User: What is the starting design, and how does it sit on its target?

Advisor: It is a 94-residue helical minibinder against a Flavobacterium protein containing a type IV Mrr restriction endonuclease domain.

Target: MNEQKFEKAGDNERQKMTQLFNKFGVTQFQFTESKSYDRIEGYYTGTTGNEYVFEVKCRKVGSTDFNETIIDKSKVDAVIDESKKSNHKPILFFFFNDEKCMYQKINEDDYFLVLKHNAPLTTMGINKMVEKEMIHFFINPNQIIELN

Starting design: MKELFKTLKKLAKTIKKIIKELNKEIDKVQDDPEKQEKLQFLASLVMFLQQVLGMIKDFLAENFDKMGSDDDDEDVDEYVMDPLEILDRLAKRQ

The two are predicted to dock like this:
């Protein structure tokens, strides 16, 4: 039961990424194994040959409902760690409920706002609320992609 | 116009250093319930500086090709190139 719910959530993110890749002609991409919630989402090669490792978040709000979006710092750290091991560039994708996506490149010298939040221990585990560090990103209109 | 681009890149690096220091101050006050007003001010300042940094990066990206590049390798592509080129340029192919 909880496995199917976990897999369905991951499928939504992969469906959105596949939609984005298809729209922009990205043909070289790979998703990681689906049973880990602490790993990066996947890899892709851009048309200029740059190689990326990425993580994805689907949001239940629109891209203009707030001026910022958030992601678990541990997921960003995992993307950065993988980027160093594989010599890939780290990037994040946020899919909003208004058919828009924000990309966020993470450069080596970037420092983002980190705040503590109370959040579930895992996305699927709602038994406990724990304090988690969340990275806050400004929603930059120039980083917004229309999906439709 | 080379001096303008060089100055904007230096400004971006300075803003990144300021954000780094502000995050250290946030760490000092984040767990103190009596300093939550200071925390909000510091967080708002970081978000403002992130917005300014984004504007600088966007300006450099828009004008990189127009200025030509005396391509200093230390003017790293990290500010300018990859997300805008890959996704936006593919959309323009049609």

The structures are models, and every effect on binding described here comes from calculation rather than experiment.

The binder's first two helices lie along the target's D109 to K116 stretch, with the second also reaching target F138, N140 and N142. Further along the binder, loop residue D82 meets target Y52, and L87 in the fourth helix rests on target F24. This design is the initial running best.

User: What do the replacements N23F and E78D do to the binder?

Advisor: They are predicted to weaken binding greatly. Binder N23, in the first helix, hydrogen bonds to the backbone of target F112, which a phenylalanine side chain cannot do. D78, in the third helix, keeps the negative charge that sat near target D109. The design has no reliable placement, so the lost bond is only a suspect.

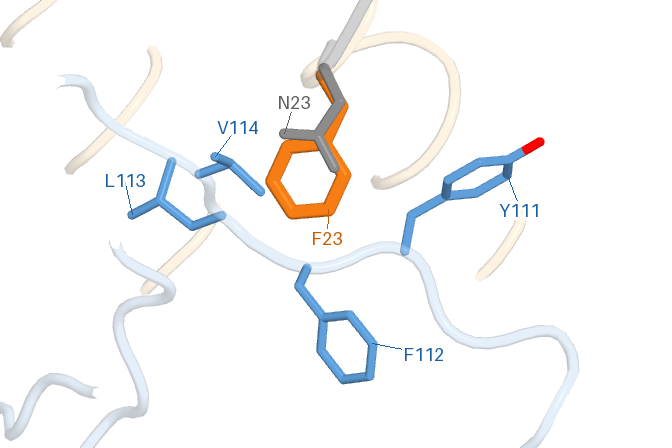
N23F is shown by target Y111 to V114, with the old side chain gray, the new one orange and target residues blue. Here and below, any dashes link polar atoms that lie close in one sampled model; the description keeps to bonds found in a majority of the models.

User: How about E85D with I86Y?

Advisor: Predicted binding is essentially unchanged. Neither fourth-helix position has a lasting contact beforehand. D85 still has none, while Y86 leans on target T48 without evident benefit.

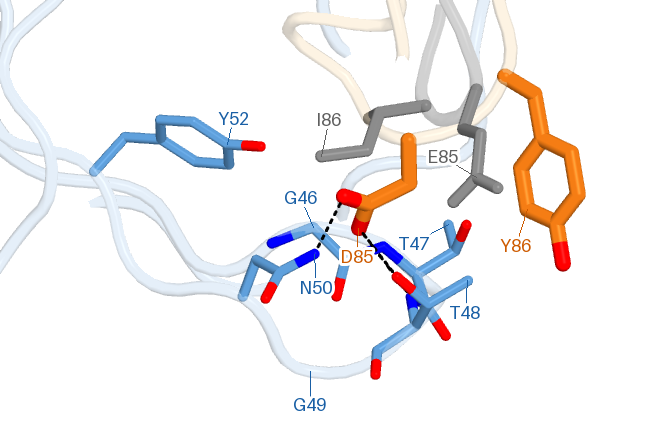
E85D and I86Y appear with target G46 to N50 and Y52.

User: And K20E with L39N?

Advisor: This design scores far below the running best and finds no convincing pose. Binder K20 lies against target Y111, and L39, in the second helix, grazes target L115. Glutamate may be unwelcome near the target's acidic D109 and D110, and asparagine removes hydrophobic surface, but their effects cannot be separated.

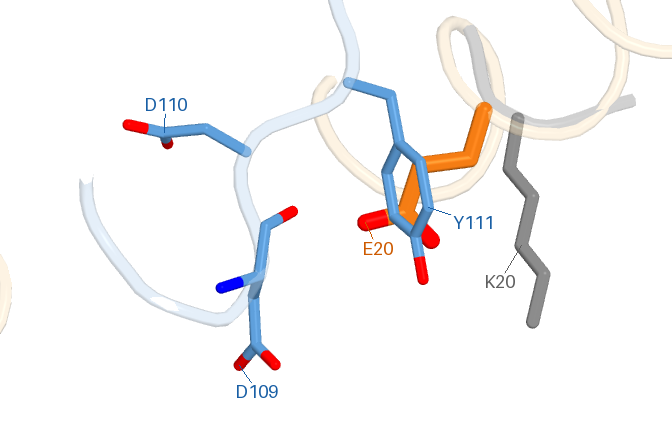
K20E is overlaid on the earlier pose beside target D109, D110 and Y111.

User: What happens with Q30M and L87Q?

Advisor: The calculation strongly disfavors them. Binder Q30, in the first helix, touches target L115 and K116 and hydrogen bonds to the K116 backbone. Methionine lacks the amide for that bond, while Q87 puts a polar group where leucine met target F24. Either could matter, as the new placement is uncertain.

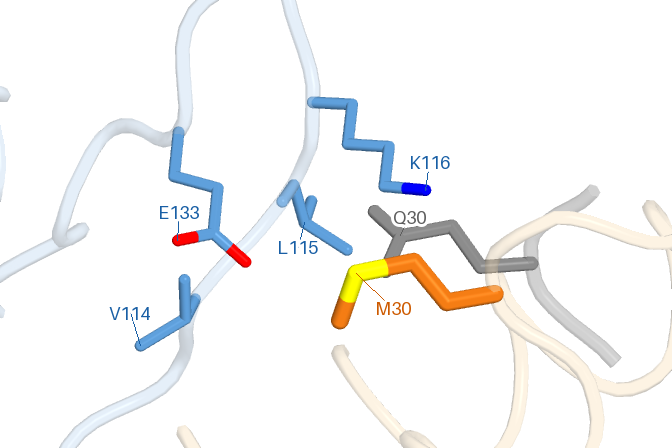
Q30M is laid onto the earlier pose near target V114, L115, K116 and E133.

User: What about N23H and Q51A?

Advisor: Together they are predicted to impair binding severely, leaving no dependable pose. Histidine can hydrogen bond, but its ring may not reach the target F112 backbone as asparagine does. Alanine also removes most of the second-helix side chain that lay against target F138.

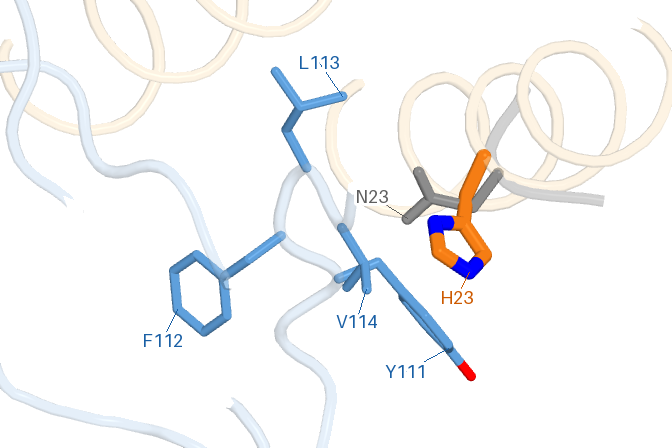
N23H is drawn with target Y111, F112, L113 and V114.

User: How do M47F and L87I fare?

Advisor: They score below the running best. Binder M47, in the second helix, fits among target E68, L113 and F138. Phenylalanine keeps E68 and F138 but trades L113 for N67, perhaps because a rigid ring cannot follow methionine's path. I87 loses target F24, and binder D82 loses its hydrogen bond to target Y52.

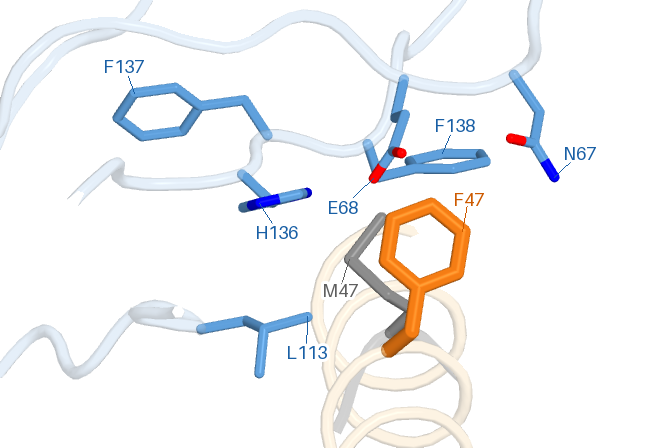
M47F sits among target N67, E68, L113 and H136 to F138.

User: And A43M with L87V?

Advisor: Binding is predicted to weaken sharply. Binder A43, in the second helix, sits against target L113, where methionine may be too large. Valine has less reach toward target F24 than leucine. With no trustworthy pose, both explanations remain guesses.

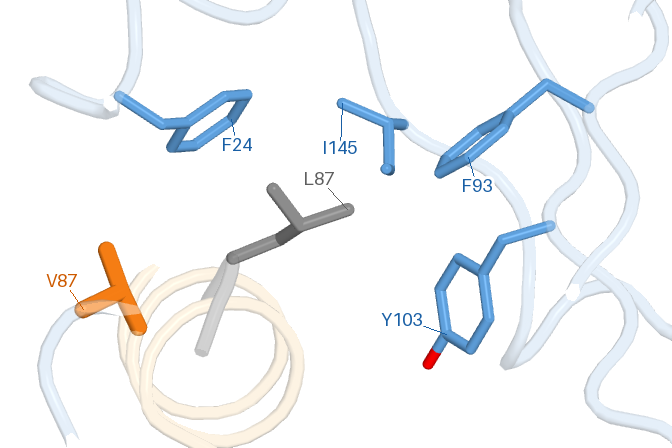
L87V is superimposed on the earlier pose with target F24, F93, Y103 and I145.

User: What comes of I26Y and E78K?

Advisor: The pair is heavily disfavored by the calculation, and the binder's position becomes unclear. Its I26, in the first helix, only brushes target L113 to L115, so tyrosine may crowd that stretch or disturb the binder's own packing. K78 should relieve repulsion from target D109, but any benefit is hidden.

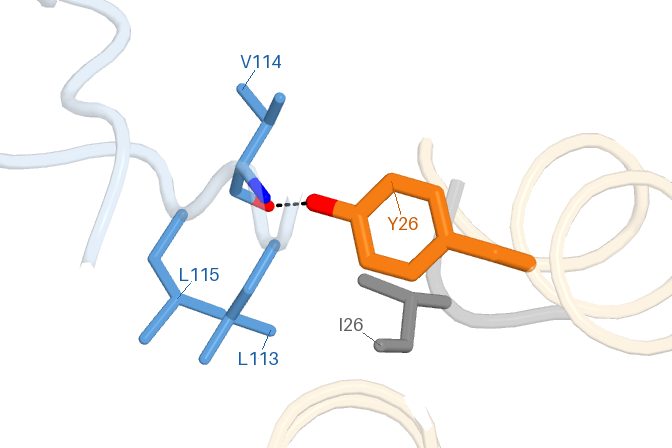
I26Y is shown beside target L113, V114 and L115.

User: What about N23G with I26E?

Advisor: These score far below the running best, without a credible pose. Glycine removes the side-chain bond to target F112 and tends to destabilize helices, while glutamate brings charge beside target L113 and L115. The replacements of binder N23 agree in direction, though each has a companion.

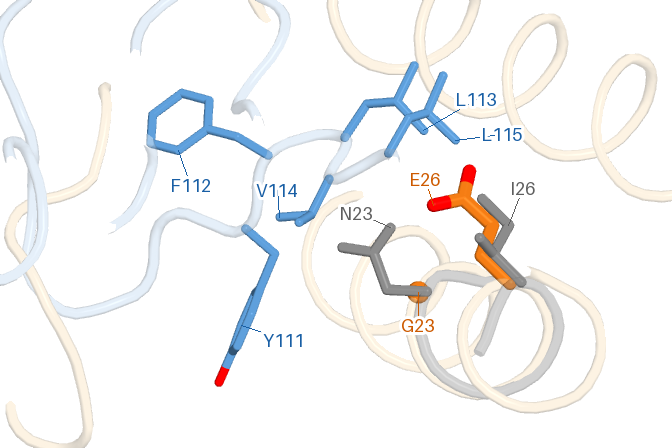
N23G and I26E are overlaid on the earlier pose along target Y111 to L115.

User: How does D82Y with L87P do?

Advisor: The calculation rates it about level with the running best. Binder Y82 gives up the hydrogen bond to target Y52 and only skims target Y103 and K105. P87 loses target F24, while binder L84 picks up target F21. That may compensate, and it suggests neither D82 nor L87 is indispensable.

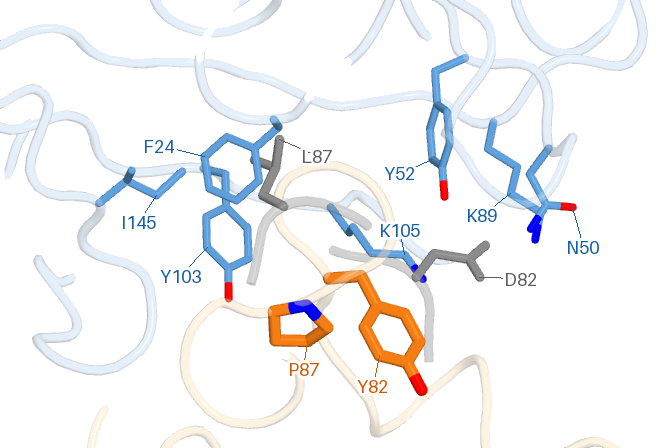
D82Y and L87P appear with target F24, N50, Y52, K89, Y103, K105 and I145.

User: And K16H with L84E?

Advisor: A large drop in binding is predicted, with no settled pose. Binder K16, in the first helix, touches target D109 and forms a salt bridge with D110, which mostly neutral histidine would struggle to keep. L84 has no persistent contact, but glutamate could bring charge near the hydrophobic patch around target F24.

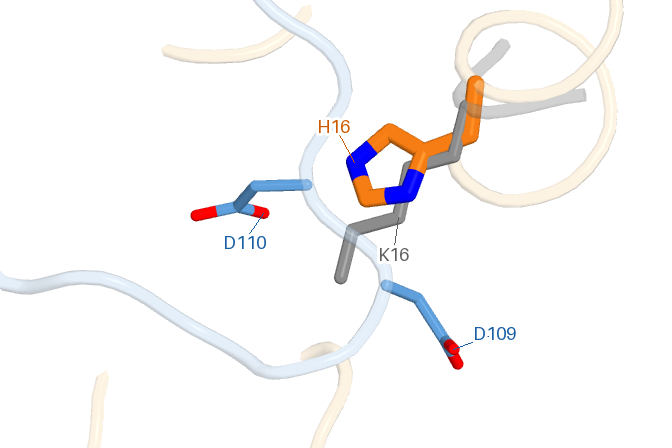
K16H is drawn next to target D109 and D110.

User: What do V80S and I86K do?

Advisor: They are predicted to strengthen binding, and this design becomes the running best. Neither binder position, 80 in a loop or 86 in the fourth helix, holds a steady target contact before or after. Both become more polar, but the contacts do not explain the gain.

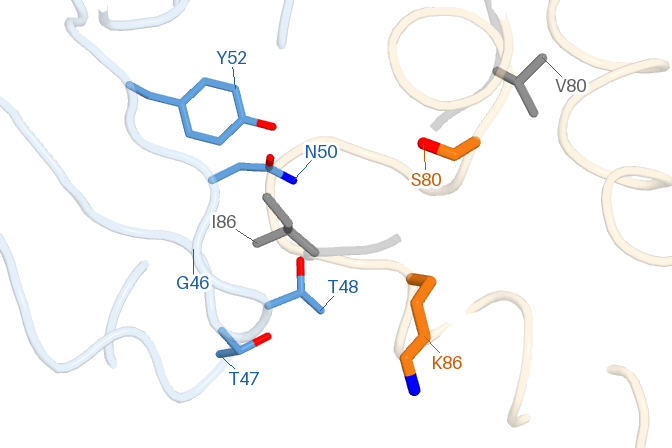
V80S and I86K are shown near target G46, T47, T48, N50 and Y52.

User: How about M47W with L87I?

Advisor: The calculation disfavors this design. Binder W47 touches target N67 and F138 but loses E68 and L113, whereas I87 keeps target F24. Both aromatic replacements at 47 thus give up L113, suggesting that flexible methionine fits better.

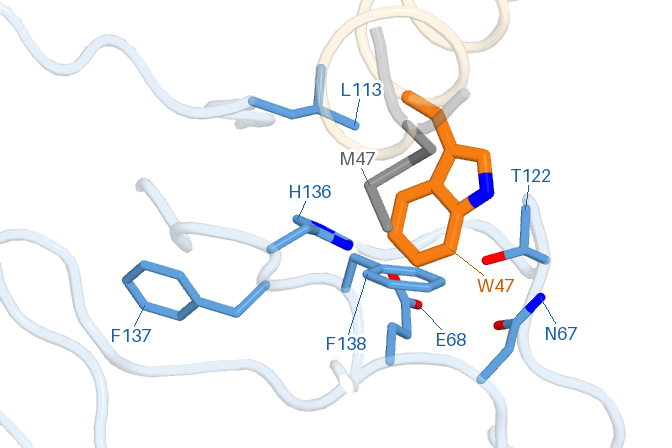
M47W appears among target N67, E68, L113, T122 and H136 to F138.

User: What happens with G54A and L84F?

Advisor: Binding is predicted to improve, and both carry forward into a new running best. In the second helix, binder G54 hardly reaches target N140, whereas alanine, which also suits helices better, rests on target F138. Binder Q50 gains F138 too. Binder L84 by now touches target L20 and F24, and phenylalanine adds Y44, F93 and I145. Fuller hydrophobic packing plausibly helps, though the credit cannot be divided.

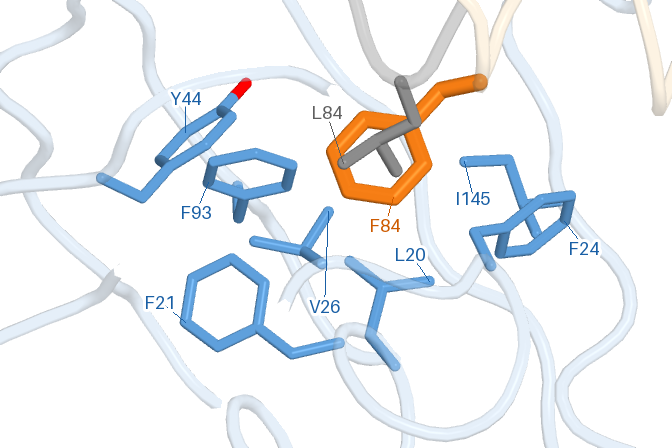
L84F is shown with target L20, F21, F24, V26, Y44, F93 and I145.

User: And P83D with F84L?

Advisor: No real change in binding is predicted, so the running best stays. Binder P83, in the fourth helix, lies against target T47 and T48. Aspartate adds hydrogen bonds to their side chains and backbone, and touches target G46. Binder L84 loses target L20 and I145, so polar gains may offset lost packing.

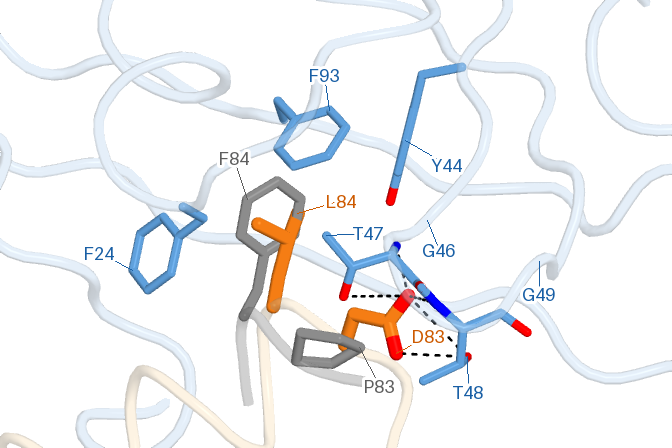
F84L and P83D are drawn with target F24, Y44, G46 to G49 and F93.

User: What about K16H with K20Y?

Advisor: They are predicted to impair binding. Binder K16 here forms salt bridges with target D109 and D110. Histidine exchanges these for a hydrogen bond to the D109 backbone and contact with target Y111, which binder Y20 also touches, as K20 did. Binder K57 loses its bridge to D110, M47 shifts from target L113 to H136, and E78 leaves target N107. This acidic loop appears to prefer positive partners.

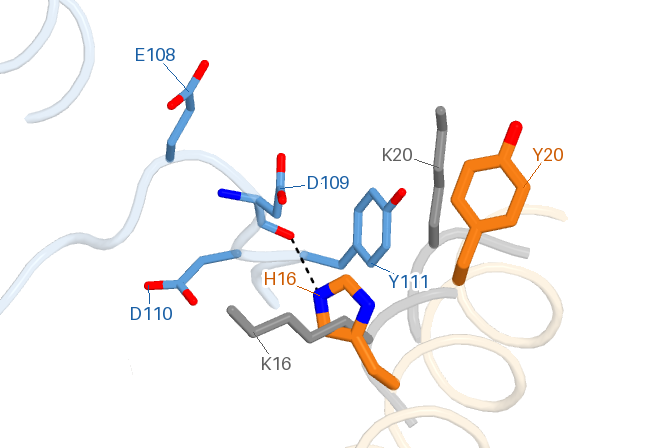
K16H and K20Y are shown beside target E108 to Y111.

User: How do E85W and L87I fare?

Advisor: They score about the same as the running best. Binder E85 at this stage touches target Y103 and forms a salt bridge with K105; tryptophan keeps only Y103. I87 retains target F24. Isoleucine seems tolerable here, which points toward position 47 in the earlier designs containing L87I.

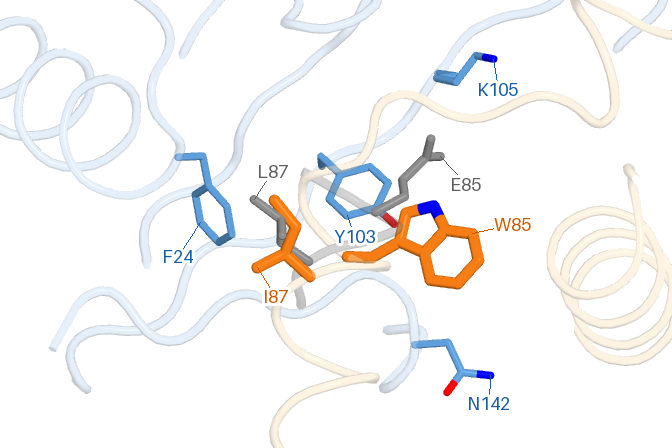
E85W and L87I appear with target F24, Y103, K105 and N142.

User: And S69K with D88N?

Advisor: This design is favored by the calculation and becomes the running best. Binder loop position 69 stays clear of the target. In the fourth helix, N88 keeps aspartate's contact with target I145 and adds a hydrogen bond to the I144 backbone, plausibly because an amide can donate one. Binder D82 gains a salt bridge to target K105, and E85 a hydrogen bond to target Y103. Binder K16 loses its bridge to target D109, E78 moves away from that like charge, and F84 leaves target Y44. Neither replacement is isolated.

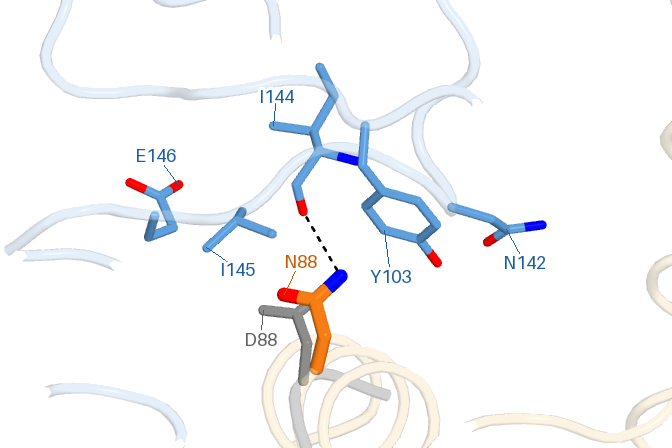
D88N is shown with target Y103, N142 and I144 to E146.

User: Which design is best overall?

Advisor: The one carrying G54A, S69K, V80S, L84F, I86K and D88N. It scores far above the start, with a confidently modelled interface.

Final design: MKELFKTLKKLAKTIKKIIKELNKEIDKVQDDPEKQEKLQFLASLVMFLQQVLAMIKDFLAENFDKMGKDDDDEDVDEYSMDPFEKLNRLAKRQ

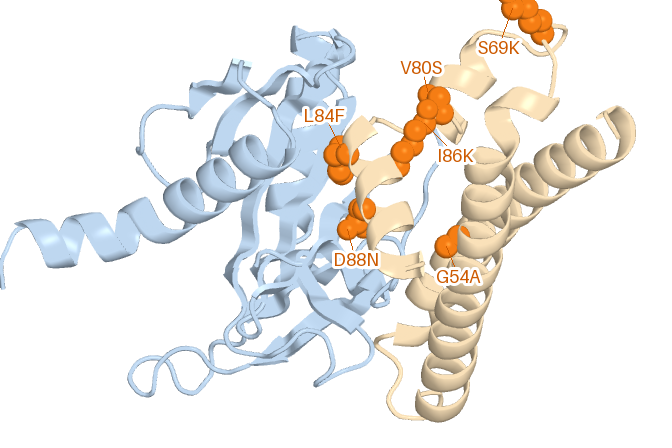
The whole final complex has the target in pale blue, the binder in pale orange and side chains differing from the start as orange spheres.

User: What does this target want from a binder?

Advisor: Since the replacements come in pairs, preferences at single positions are inferences. The predictions favor lysines at binder 16 and 57 facing target D110, with I19 and K20 against target Y111. They favor amides at binder 23, 30 and 50 that hydrogen bond to the target backbone at F112, K116 and Y111. Around target L113 and F138, they favor small alanines at binder 43 and 54 and flexible methionine at 47.

In the fourth helix, they favor phenylalanine at 84 against the hydrophobic patch around target F24, and asparagine at 88 for the target I144 backbone. Binder D82 and E85 pair with target K105, although positions 82, 85 and 87 tolerate some change.

The predictions argue against replacing binder N23 or Q30, removing positive charge at 16 or 20, adding bulk at 26, 43 or 47, and placing glutamate at 26 or 84.